Designing a minibinder for a GRF-type domain-containing protein

The target is a GRF-type domain-containing protein from Triticeae, and the sequence here may be just one domain of it. The binding site combines a leucine-rich helical stretch with neighboring loops and strands, offering a largely nonpolar surface dotted with charges.

Target sequence: MASSSSSTGARSSSHGGPPGYSPNPSPIPYREQPLAYEPSEDCPCHKKAARWISWSNANPGRRYLTCQRSRVGGCRWWRWIDDPTTPFLCQLLVDLRNAVNNLRRESTQLRGVNADLEMGIEDRSTQNNALRDALRKMKERN

Starting binder, 90 residues: MSRREFRRELRRKAFRQFVKLLRKNAKIHPPTRADLARALAIFAYLLASVTGDDDDDEDEEDEELEEELEELVAEILAAAEEERRRRRRQ

This is the structural model for those sequences.
Amino acid sequence: MASSSSSTGARSSSHGGPPGYSPNPSPIPYREQPLAYEPSEDCPCHKKAARWISWSNANPGRRYLTCQRSRVGGCRWWRWIDDPTTPFLCQLLVDLRNAVNNLRRESTQLRGVNADLEMGIEDRSTQNNALRDALRKMKERN
Amino acid sequence: MSRREFRRELRRKAFRQFVKLLRKNAKIHPPTRADLARALAIFAYLLASVTGDDDDDEDEEDEELEEELEELVAEILAAAEEERRRRRRQ
């Protein structure tokens, strides 16, 4: 569309998203389905655009639209929905992203520790049963 | 600890971090009402992603958290207006 001069601008990039976008899993998972929003807006391919949220240092919490097929033969169109993040929101959301990532790491470590402890309990129970069996057999020889 | 109890603890930790960060950043950049509304909406989204939402087991704790946030927002807005007034006097 030649009238992409709407100022907050549709853009195109090699991966169909703003700078800092990554196709790898985000550090903060998306809970909202990218196509669940309303009212819908279409990309130049005439399909509903997918809505995402940026977590880059420059645009944390800022929502944007991409072609839903950007990685499988669609177009590389994208645009911001939200205005630039204010200084308050920018610093707050970067700090919050980091705190959430730390909480996730802590949660994963605690789950790993619990799993190791559970295996240790099973090993100890097995060793105790084997010892009880050996003691019973020693008493039977006498 | 049950899975539900673990999620509640994560939610409390996330909430305390959010409150701490709101107070810290509000002193640095006095927020507008729109800033705070947006911060709350984004925090609700993030909280669901950390705790795995959901649930139905909404309880008094959720109500307490919501009331605490409303009081905090009012406190932060009042402080932000005072800070902007102080900066204008310079």
């Amino acid at each position: 569309m030649a009238s992409s001069s709407s100022s907050t601008g549709a853009r195109s990039s090699s991966h169909g998203g703003p700078p800092g976008y990554s196709p790898n899993p985000s550090p903060i998972p998306y809970r909202e389905q990218p196509l669940a929003y309303e009212p819908s807006e279409d990309c130049p391919c005439h399909k509903k655009a997918a809505r995402w949220i940026s977590w880059s240092n420059a645009n944390p919490g800022r929502r944007y639209l991409t072609c839903q097929r950007s990685r499988v033969g669609g177009c590389r169109w994208w645009r911001w929905i939200d205005d630039p993040t204010t200084p308050f929101l920018c610093q707050l959301l970067v700090d919050l992203r980091n705190a959430v990532n730390n909480l996730r790491r802590e949660s994963t470590q605690l789950r790993g520790v619990n799993a190791d402890l559970e295996m240790g309990i099973e090993d100890r129970s097995t060793q105790n049963n084997a010892l009880r069996d050996a003691l019973r057999k020693m008493k039977e020889r006498n | 600890m049950s899975r539900r109890e673990f999620r509640r603890e994560l939610r409390r930790k996330a909430f305390r971090q959010f409150v701490k960060l709101l107070r810290k950043n509000a002193k640095i950049h006095p927020p507008t009402r729109a800033d705070l509304a947006r911060a709350l909406a984004i925090f609700a989204y993030l909280l669901a992603s950390v705790t795995g939402d959901d649930d139905d087991d909404e309880d008094e704790e959720d109500e307490e958290l919501e009331e605490e946030l409303e009081e905090l927002v009012a406190e932060i807005l009042a402080a932000a207006e005072e800070e902007r007034r102080r900066r204008r006097r310079q």

The binder's first helix lies along the target's helical stretch, from Phe88 to Leu110. Its second helix meets that stretch too, and reaches the target's Trp55 and the loop from Ile28 to Arg31. Every structure and binding effect here is computed, not measured. Each round alters the best design so far, called the parent, and is compared with it.

Round 1. What happens with Leu21Ile + Ala39Pro?

Result: The pair is computed to be strongly unfavorable, and no reliable bound arrangement emerges. In the parent, Leu21 rests on target Asp95 and Leu96, while Ala39 grazes target Phe88, Leu89 and Leu92. Proline may disrupt the second helix, though either change could be responsible.

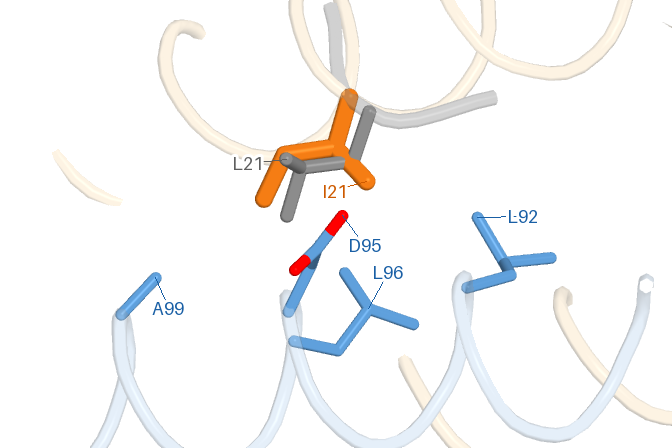
Leu21Ile near target Asp95 and Leu96, with the old side chain gray, the new one orange and target residues blue. Here and below, any dashes link polar atoms that lie close in one sampled model; the discussion ignores those that don't recur across predictions.

Round 2. How does a charge reversal in the second helix, Asp35Lys, fare?

Result: By the model, binding is much less likely. Aspartate hydrogen-bonds to target Thr86 and touches Phe88. Lysine still meets that threonine but loses the bond, and the binder shifts, suggesting that a short hydrogen-bond acceptor suits this spot.

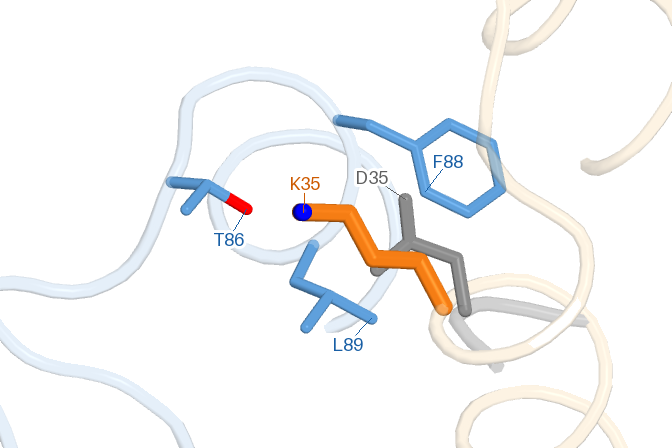
Asp35Lys beside target Thr86, Phe88 and Leu89, with the old binder overlaid on the new pose.

Round 3. What about Phe18Asn + Ser49Val?

Result: This design is more likely to bind, by the model, and becomes the parent. Binder position 18 touches target Leu96 either way. At position 49, serine meets only target Pro29, whereas valine also reaches Ile28 and Arg31. Broader nonpolar coverage of that loop may help, but the two changes are not separated.

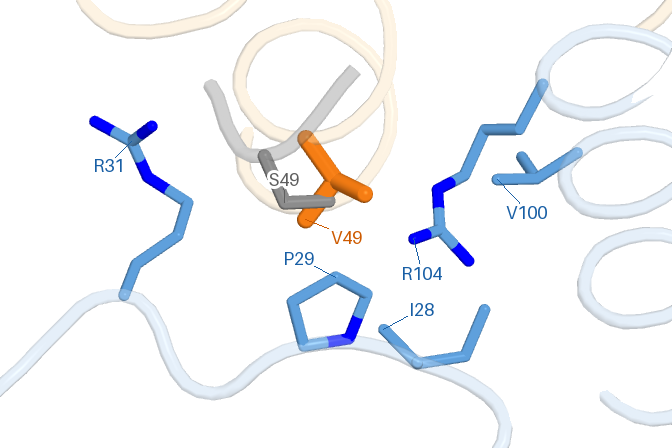
Ser49Val with target Ile28, Pro29 and Arg31.

Round 4. What follows from Asn18Phe + Glu83Arg?

Result: The prediction is about level, so the parent stays. Phenylalanine meets target Leu96 as asparagine does, and binder position 83, in the third helix, has no lasting contact in either form. This hints that Val49 accounts for the previous gain.

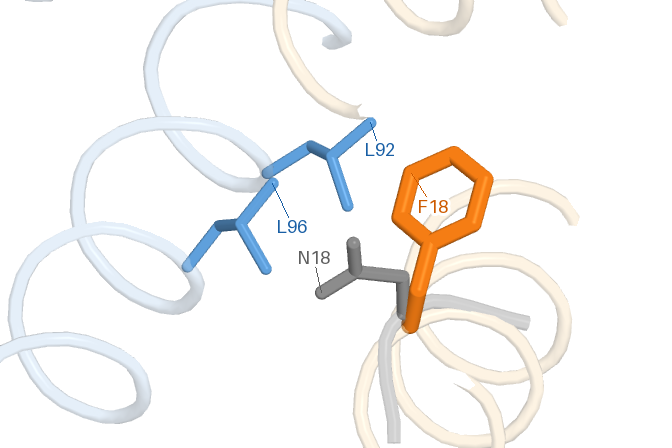
Asn18Phe near target Leu92 and Leu96.

Round 5. How do two isoleucines in the second helix, Tyr45Ile + Val50Ile, compare?

Result: They are computed to be unfavorable. Binder Tyr45 hydrogen-bonds to the backbone of target Pro29 and Arg31 and leans on Ile53. Isoleucine, lacking the ring and hydroxyl, only touches target Arg31. Binder position 50 keeps target Val100 but loses Leu103, so both changes may cost something.

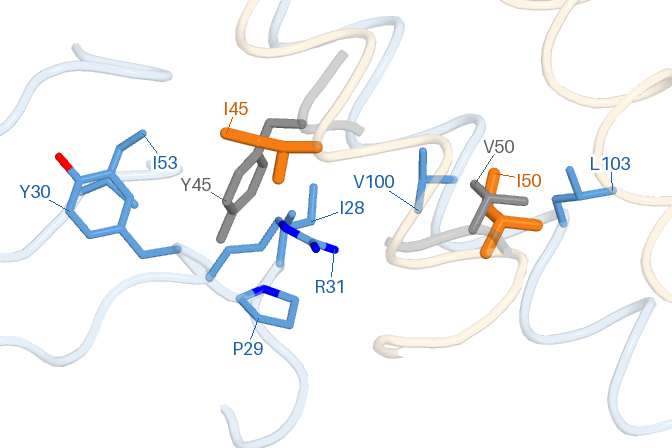
Tyr45Ile + Val50Ile among target Pro29, Arg31, Ile53, Val100 and Leu103.

Round 6. Where does Asn18Phe + Ile28Asp lead?

Result: Binding is about as likely as before, by the model, and neither change is kept. Binder position 18 again holds on to target Leu96. The binder's own residue 28, in the first helix, merely brushes target Gln91 whether nonpolar or charged.

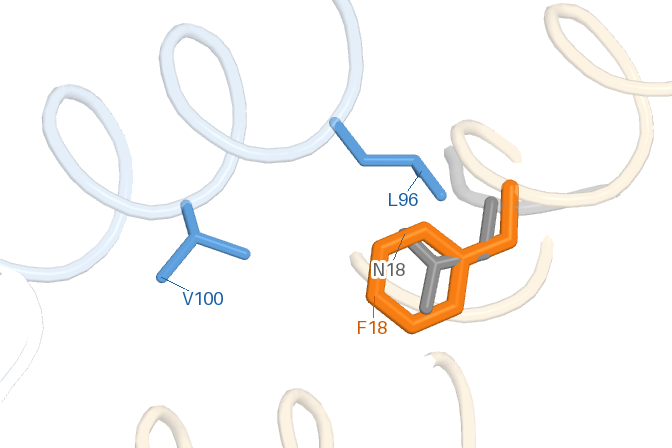
Asn18Phe with target Leu96 and Val100.

Round 7. What would you expect of Asn25Leu + Val49Ala?

Result: The computed effect is strongly unfavorable. Leucine at binder position 25 keeps target Phe88 and Leu92 but gives up Gln91 and a hydrogen bond to Asp95, and binder Lys24 loses its salt bridge to that aspartate. Alanine, probably too short, loses valine's hold on target Ile28, Pro29 and Arg31. Either set of losses could matter.

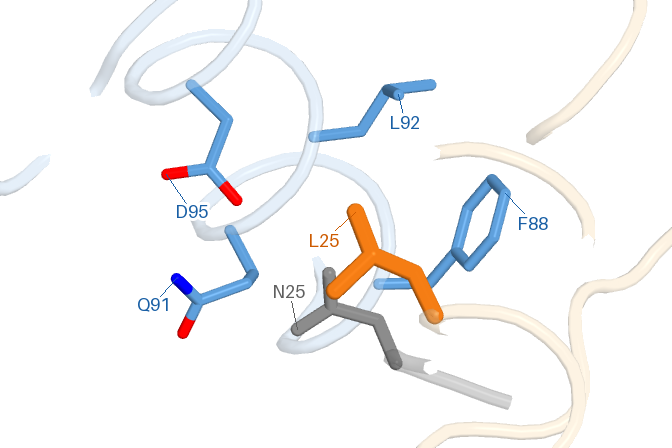
Asn25Leu among target Phe88, Gln91, Leu92 and Asp95.

Round 8. What does Ala14Leu do in the first helix?

Result: It is computed to be favorable and is carried forward. Alanine scarcely reaches target Leu103, while leucine settles against both Val100 and Leu103. The longer side chain probably fills spare room beside this nonpolar patch, shielding it from water.

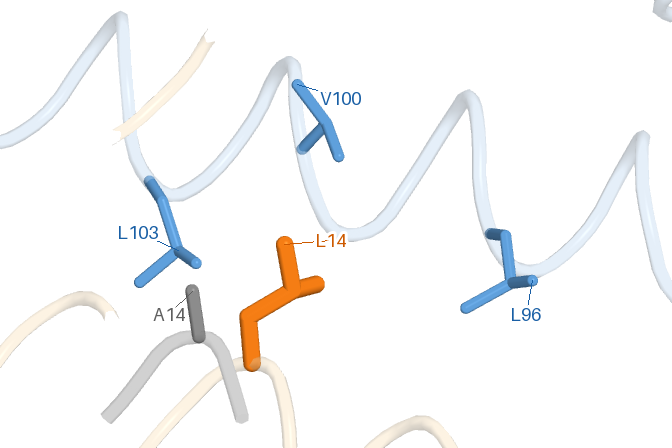
Ala14Leu beside target Leu96, Val100 and Leu103.

Round 9. And Leu14Tyr + Ala39Glu?

Result: The variant is far less likely to bind, by the model, and cannot be placed on the target with confidence. Tyrosine may be too bulky for leucine's place against target Val100 and Leu103. Glutamate would bring a charge near the target's nonpolar Phe88, Leu89 and Leu92. Both explanations are guesses from the parent's structure.

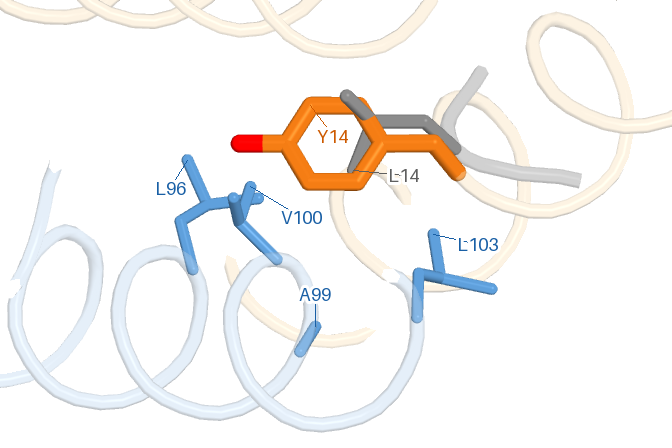
Leu14Tyr overlaid on the parent's pose, near target Val100 and Leu103.

Round 10. How does Leu21Val + Tyr45Arg turn out?

Result: Together they are computed to be highly unfavorable. Valine retains leucine's contacts with target Asp95 and Leu96. Arginine touches target Ile28, abandoning tyrosine's contact with Ile53 and its backbone hydrogen bond to Arg31. That loss is the more visible suspect, although valine also supports helices less well than leucine.

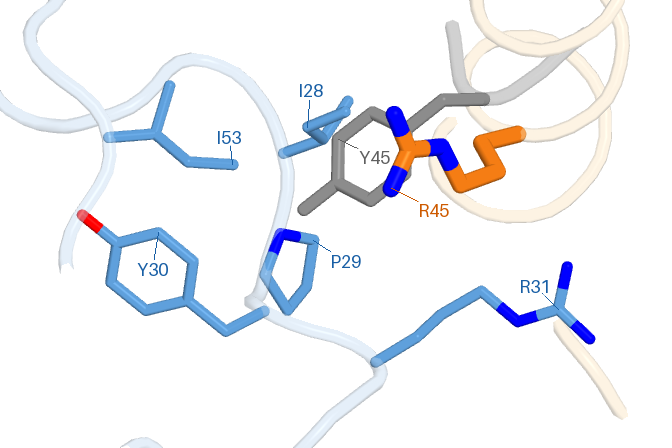
Tyr45Arg with target Ile28, Arg31 and Ile53.

Round 11. What does Ile28Asp do by itself?

Result: It is computed to be roughly neutral and is not kept. The binder's faint contact with target Gln91 disappears, suggesting that this position contributes little.

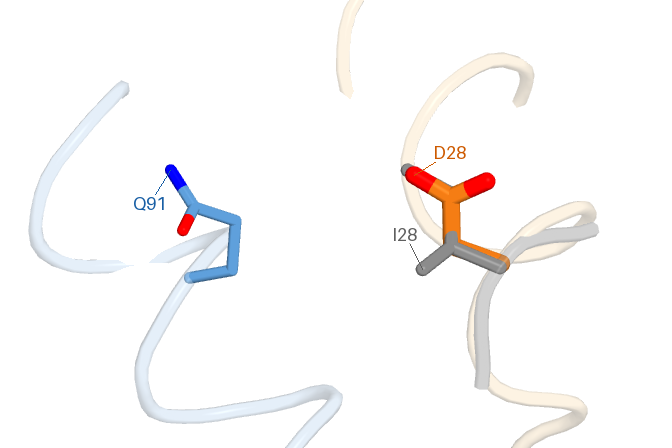
Binder Ile28Asp near target Gln91.

Round 12. What comes of Leu46Tyr in the second helix?

Result: The model makes binding much less likely. Leucine nestles among target Ile28, Trp55, Leu96 and Val100. Tyrosine loses the tryptophan, the binder shifts, and its Phe6 leaves target Ser107 and Leu110. A larger ring with a polar tip seems to fit this hollow poorly, with effects reaching the other helix.

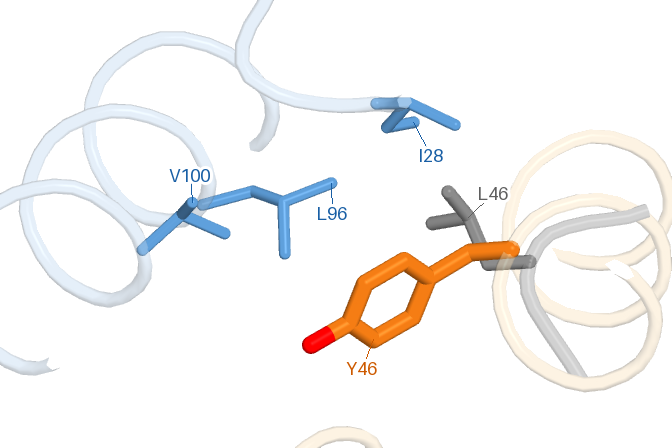
Leu46Tyr among target Ile28, Leu96 and Val100, with the old binder overlaid on the new pose.

Round 13. How would you judge Leu21Asp + Val49Phe?

Result: This pair is computed to be very unfavorable. Aspartate replaces leucine's packing against target Asp95 and Leu96 with a negative charge close to Asp95. Phenylalanine keeps target Ile28 and Pro29 but trades Arg31 for Arg104. Charge repulsion is a plausible cause, and the ring's bulk may add to it.

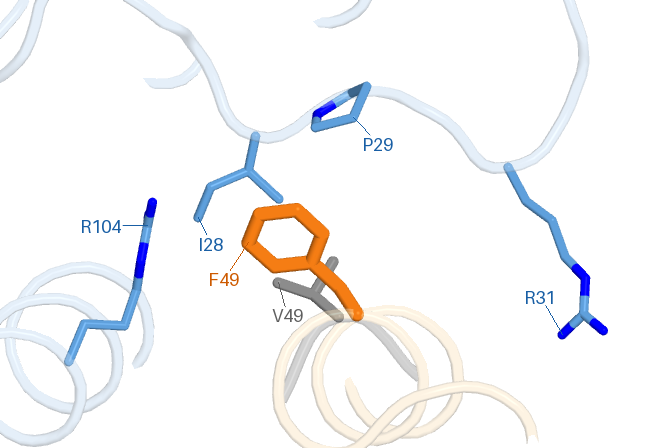
Val49Phe with target Ile28, Pro29, Arg31 and Arg104.

Round 14. What is the effect of Arg38Gln in the second helix?

Result: Binding becomes far less likely, by the model. Arginine lies against target Asp82 and Leu89 and hydrogen-bonds to the backbone of Asp83. Glutamine keeps only the leucine contact. Arginine's reach and positive charge probably suit this acidic loop.

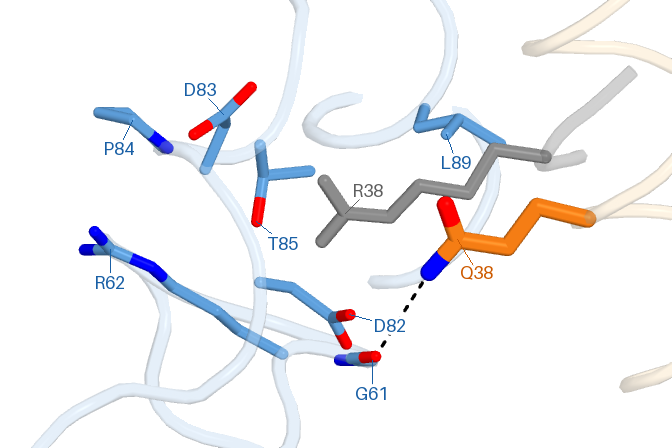
Arg38Gln near target Asp82, Asp83 and Leu89.

Round 15. What about Asn18Asp + Asp53Asn?

Result: The swap is computed to be strongly unfavorable. Binder position 18 nearly loses target Leu96, and binder loop residue 53 loses its slight contact with target Arg31. Since position 18 accepts both phenylalanine and asparagine, a full charge beside leucine may be the difficulty, but neither change is tested alone.

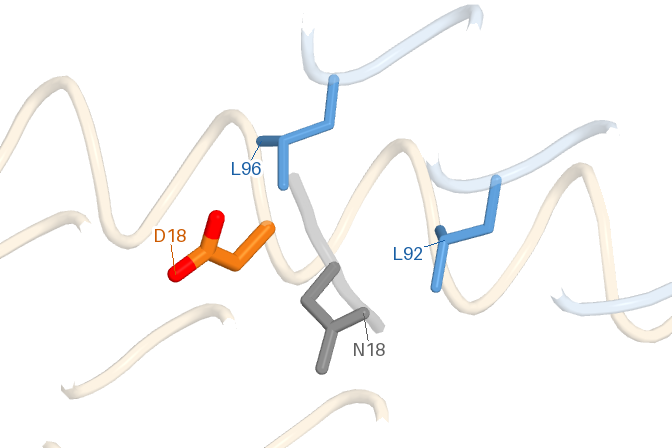
Asn18Asp beside target Leu92 and Leu96.

Round 16. Where does Asn18Phe + Ile42Val land?

Result: The model finds it more likely to bind, and both changes enter the parent. Binder Phe18 stays on target Leu96, which binder Phe43 now touches as well. At position 42, valine keeps target Leu93 and meets Trp55 in place of Gly61. Earlier neutral rounds containing Asn18Phe point toward the smaller valine fitting better, but they predate Leu14, so the credit is uncertain.

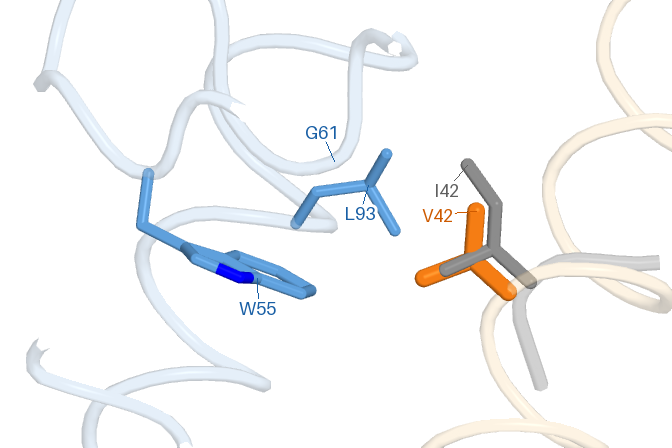
Ile42Val with target Trp55, Gly61 and Leu93.

Round 17. How does Asp35Val fare?

Result: It is computed to be highly unfavorable. Valine preserves contact with target Phe88 and Leu89 but loses Thr86 and its hydrogen bond. Lysine forfeits the same bond, which strengthens the inference that it matters.

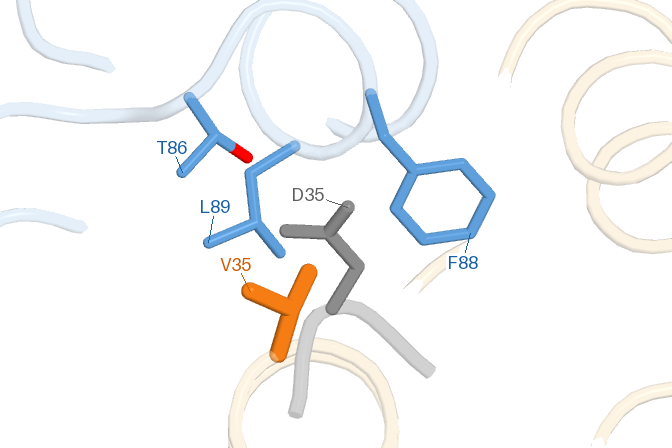
Asp35Val beside target Thr86, Phe88 and Leu89.

Round 18. What happens with Phe43Ile in the second helix?

Result: By the model, this variant is less likely to bind. Both side chains touch target Leu96, so the local contact does not explain it. Farther off, binder Phe6 loses target Ser107 and Arg111, and binder Leu14 loses target Val100, though other contacts form.

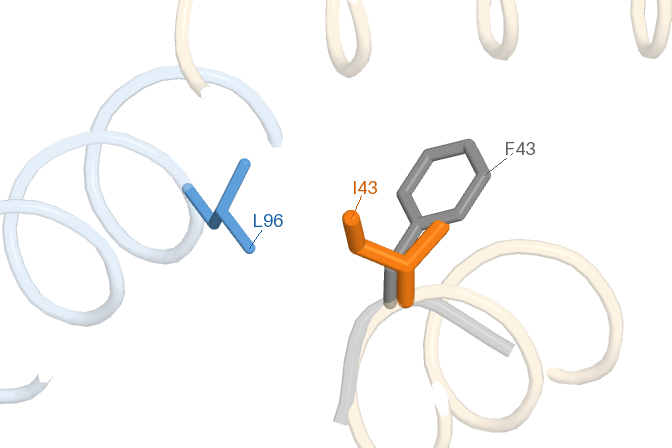
Phe43Ile next to target Leu96.

Round 19. What do you make of Asn25His + Pro31Ala?

Result: The combination is computed to be unfavorable. Histidine keeps target Phe88, Gln91 and Leu92 and adds a hydrogen bond to Asp95, while alanine touches target Phe88 as proline does. These contacts offer no explanation, though losing proline may loosen the binder's loop.

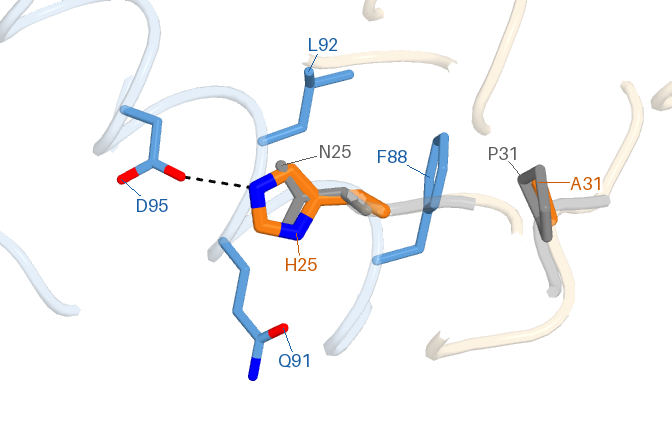
Asn25His + Pro31Ala among target Phe88, Gln91, Leu92 and Asp95.

The best design overall comes from round 16 and is, by the model, far more likely to bind than the start. It carries Ala14Leu + Ile42Val + Ser49Val, with position 18 back at its original phenylalanine.

Final binder: MSRREFRRELRRKLFRQFVKLLRKNAKIHPPTRADLARALAVFAYLLAVVTGDDDDDEDEEDEELEEELEELVAEILAAAEEERRRRRRQ

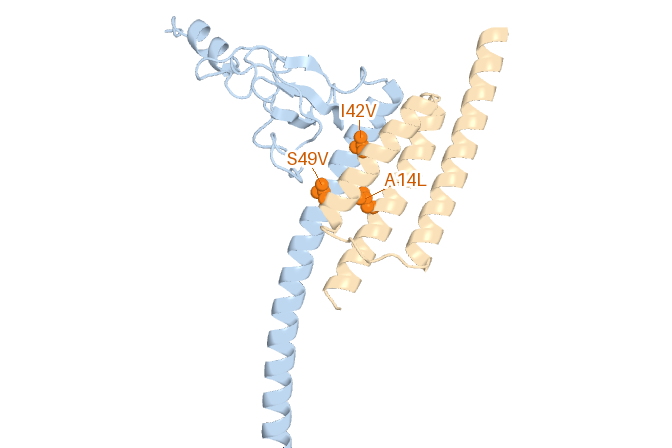
The whole final complex, with the target pale blue, the binder pale orange and side chains that differ from the start as orange spheres.

So what does this target want? The predictions favor nonpolar side chains of well-matched size on the binder's first two helices: Leu14 against target Val100 and Leu103, Leu46 among target Ile28, Trp55, Leu96 and Val100, and Phe43 against target Leu96. On the evidence of paired changes, they also favor binder Val49 on the target loop around Pro29, binder Val42 by target Trp55 and Leu93, and binder Leu21 by target Leu96.

Around that core, they favor specific polar partners: binder Asp35 for target Thr86, binder Arg38 for the target's acidic loop at Asp82 and Asp83, and, less certainly, binder Tyr45 for the backbone of target Arg31. Binder positions 28 and 83 appear tolerant, and position 18 takes phenylalanine or asparagine.

The predictions argue against giving up those hydrogen bonds, placing tyrosine at binder position 46, or replacing the ring at 43 with isoleucine. More tentatively, they discourage negative charge at binder positions 18, 21 and 39, and proline within the second helix.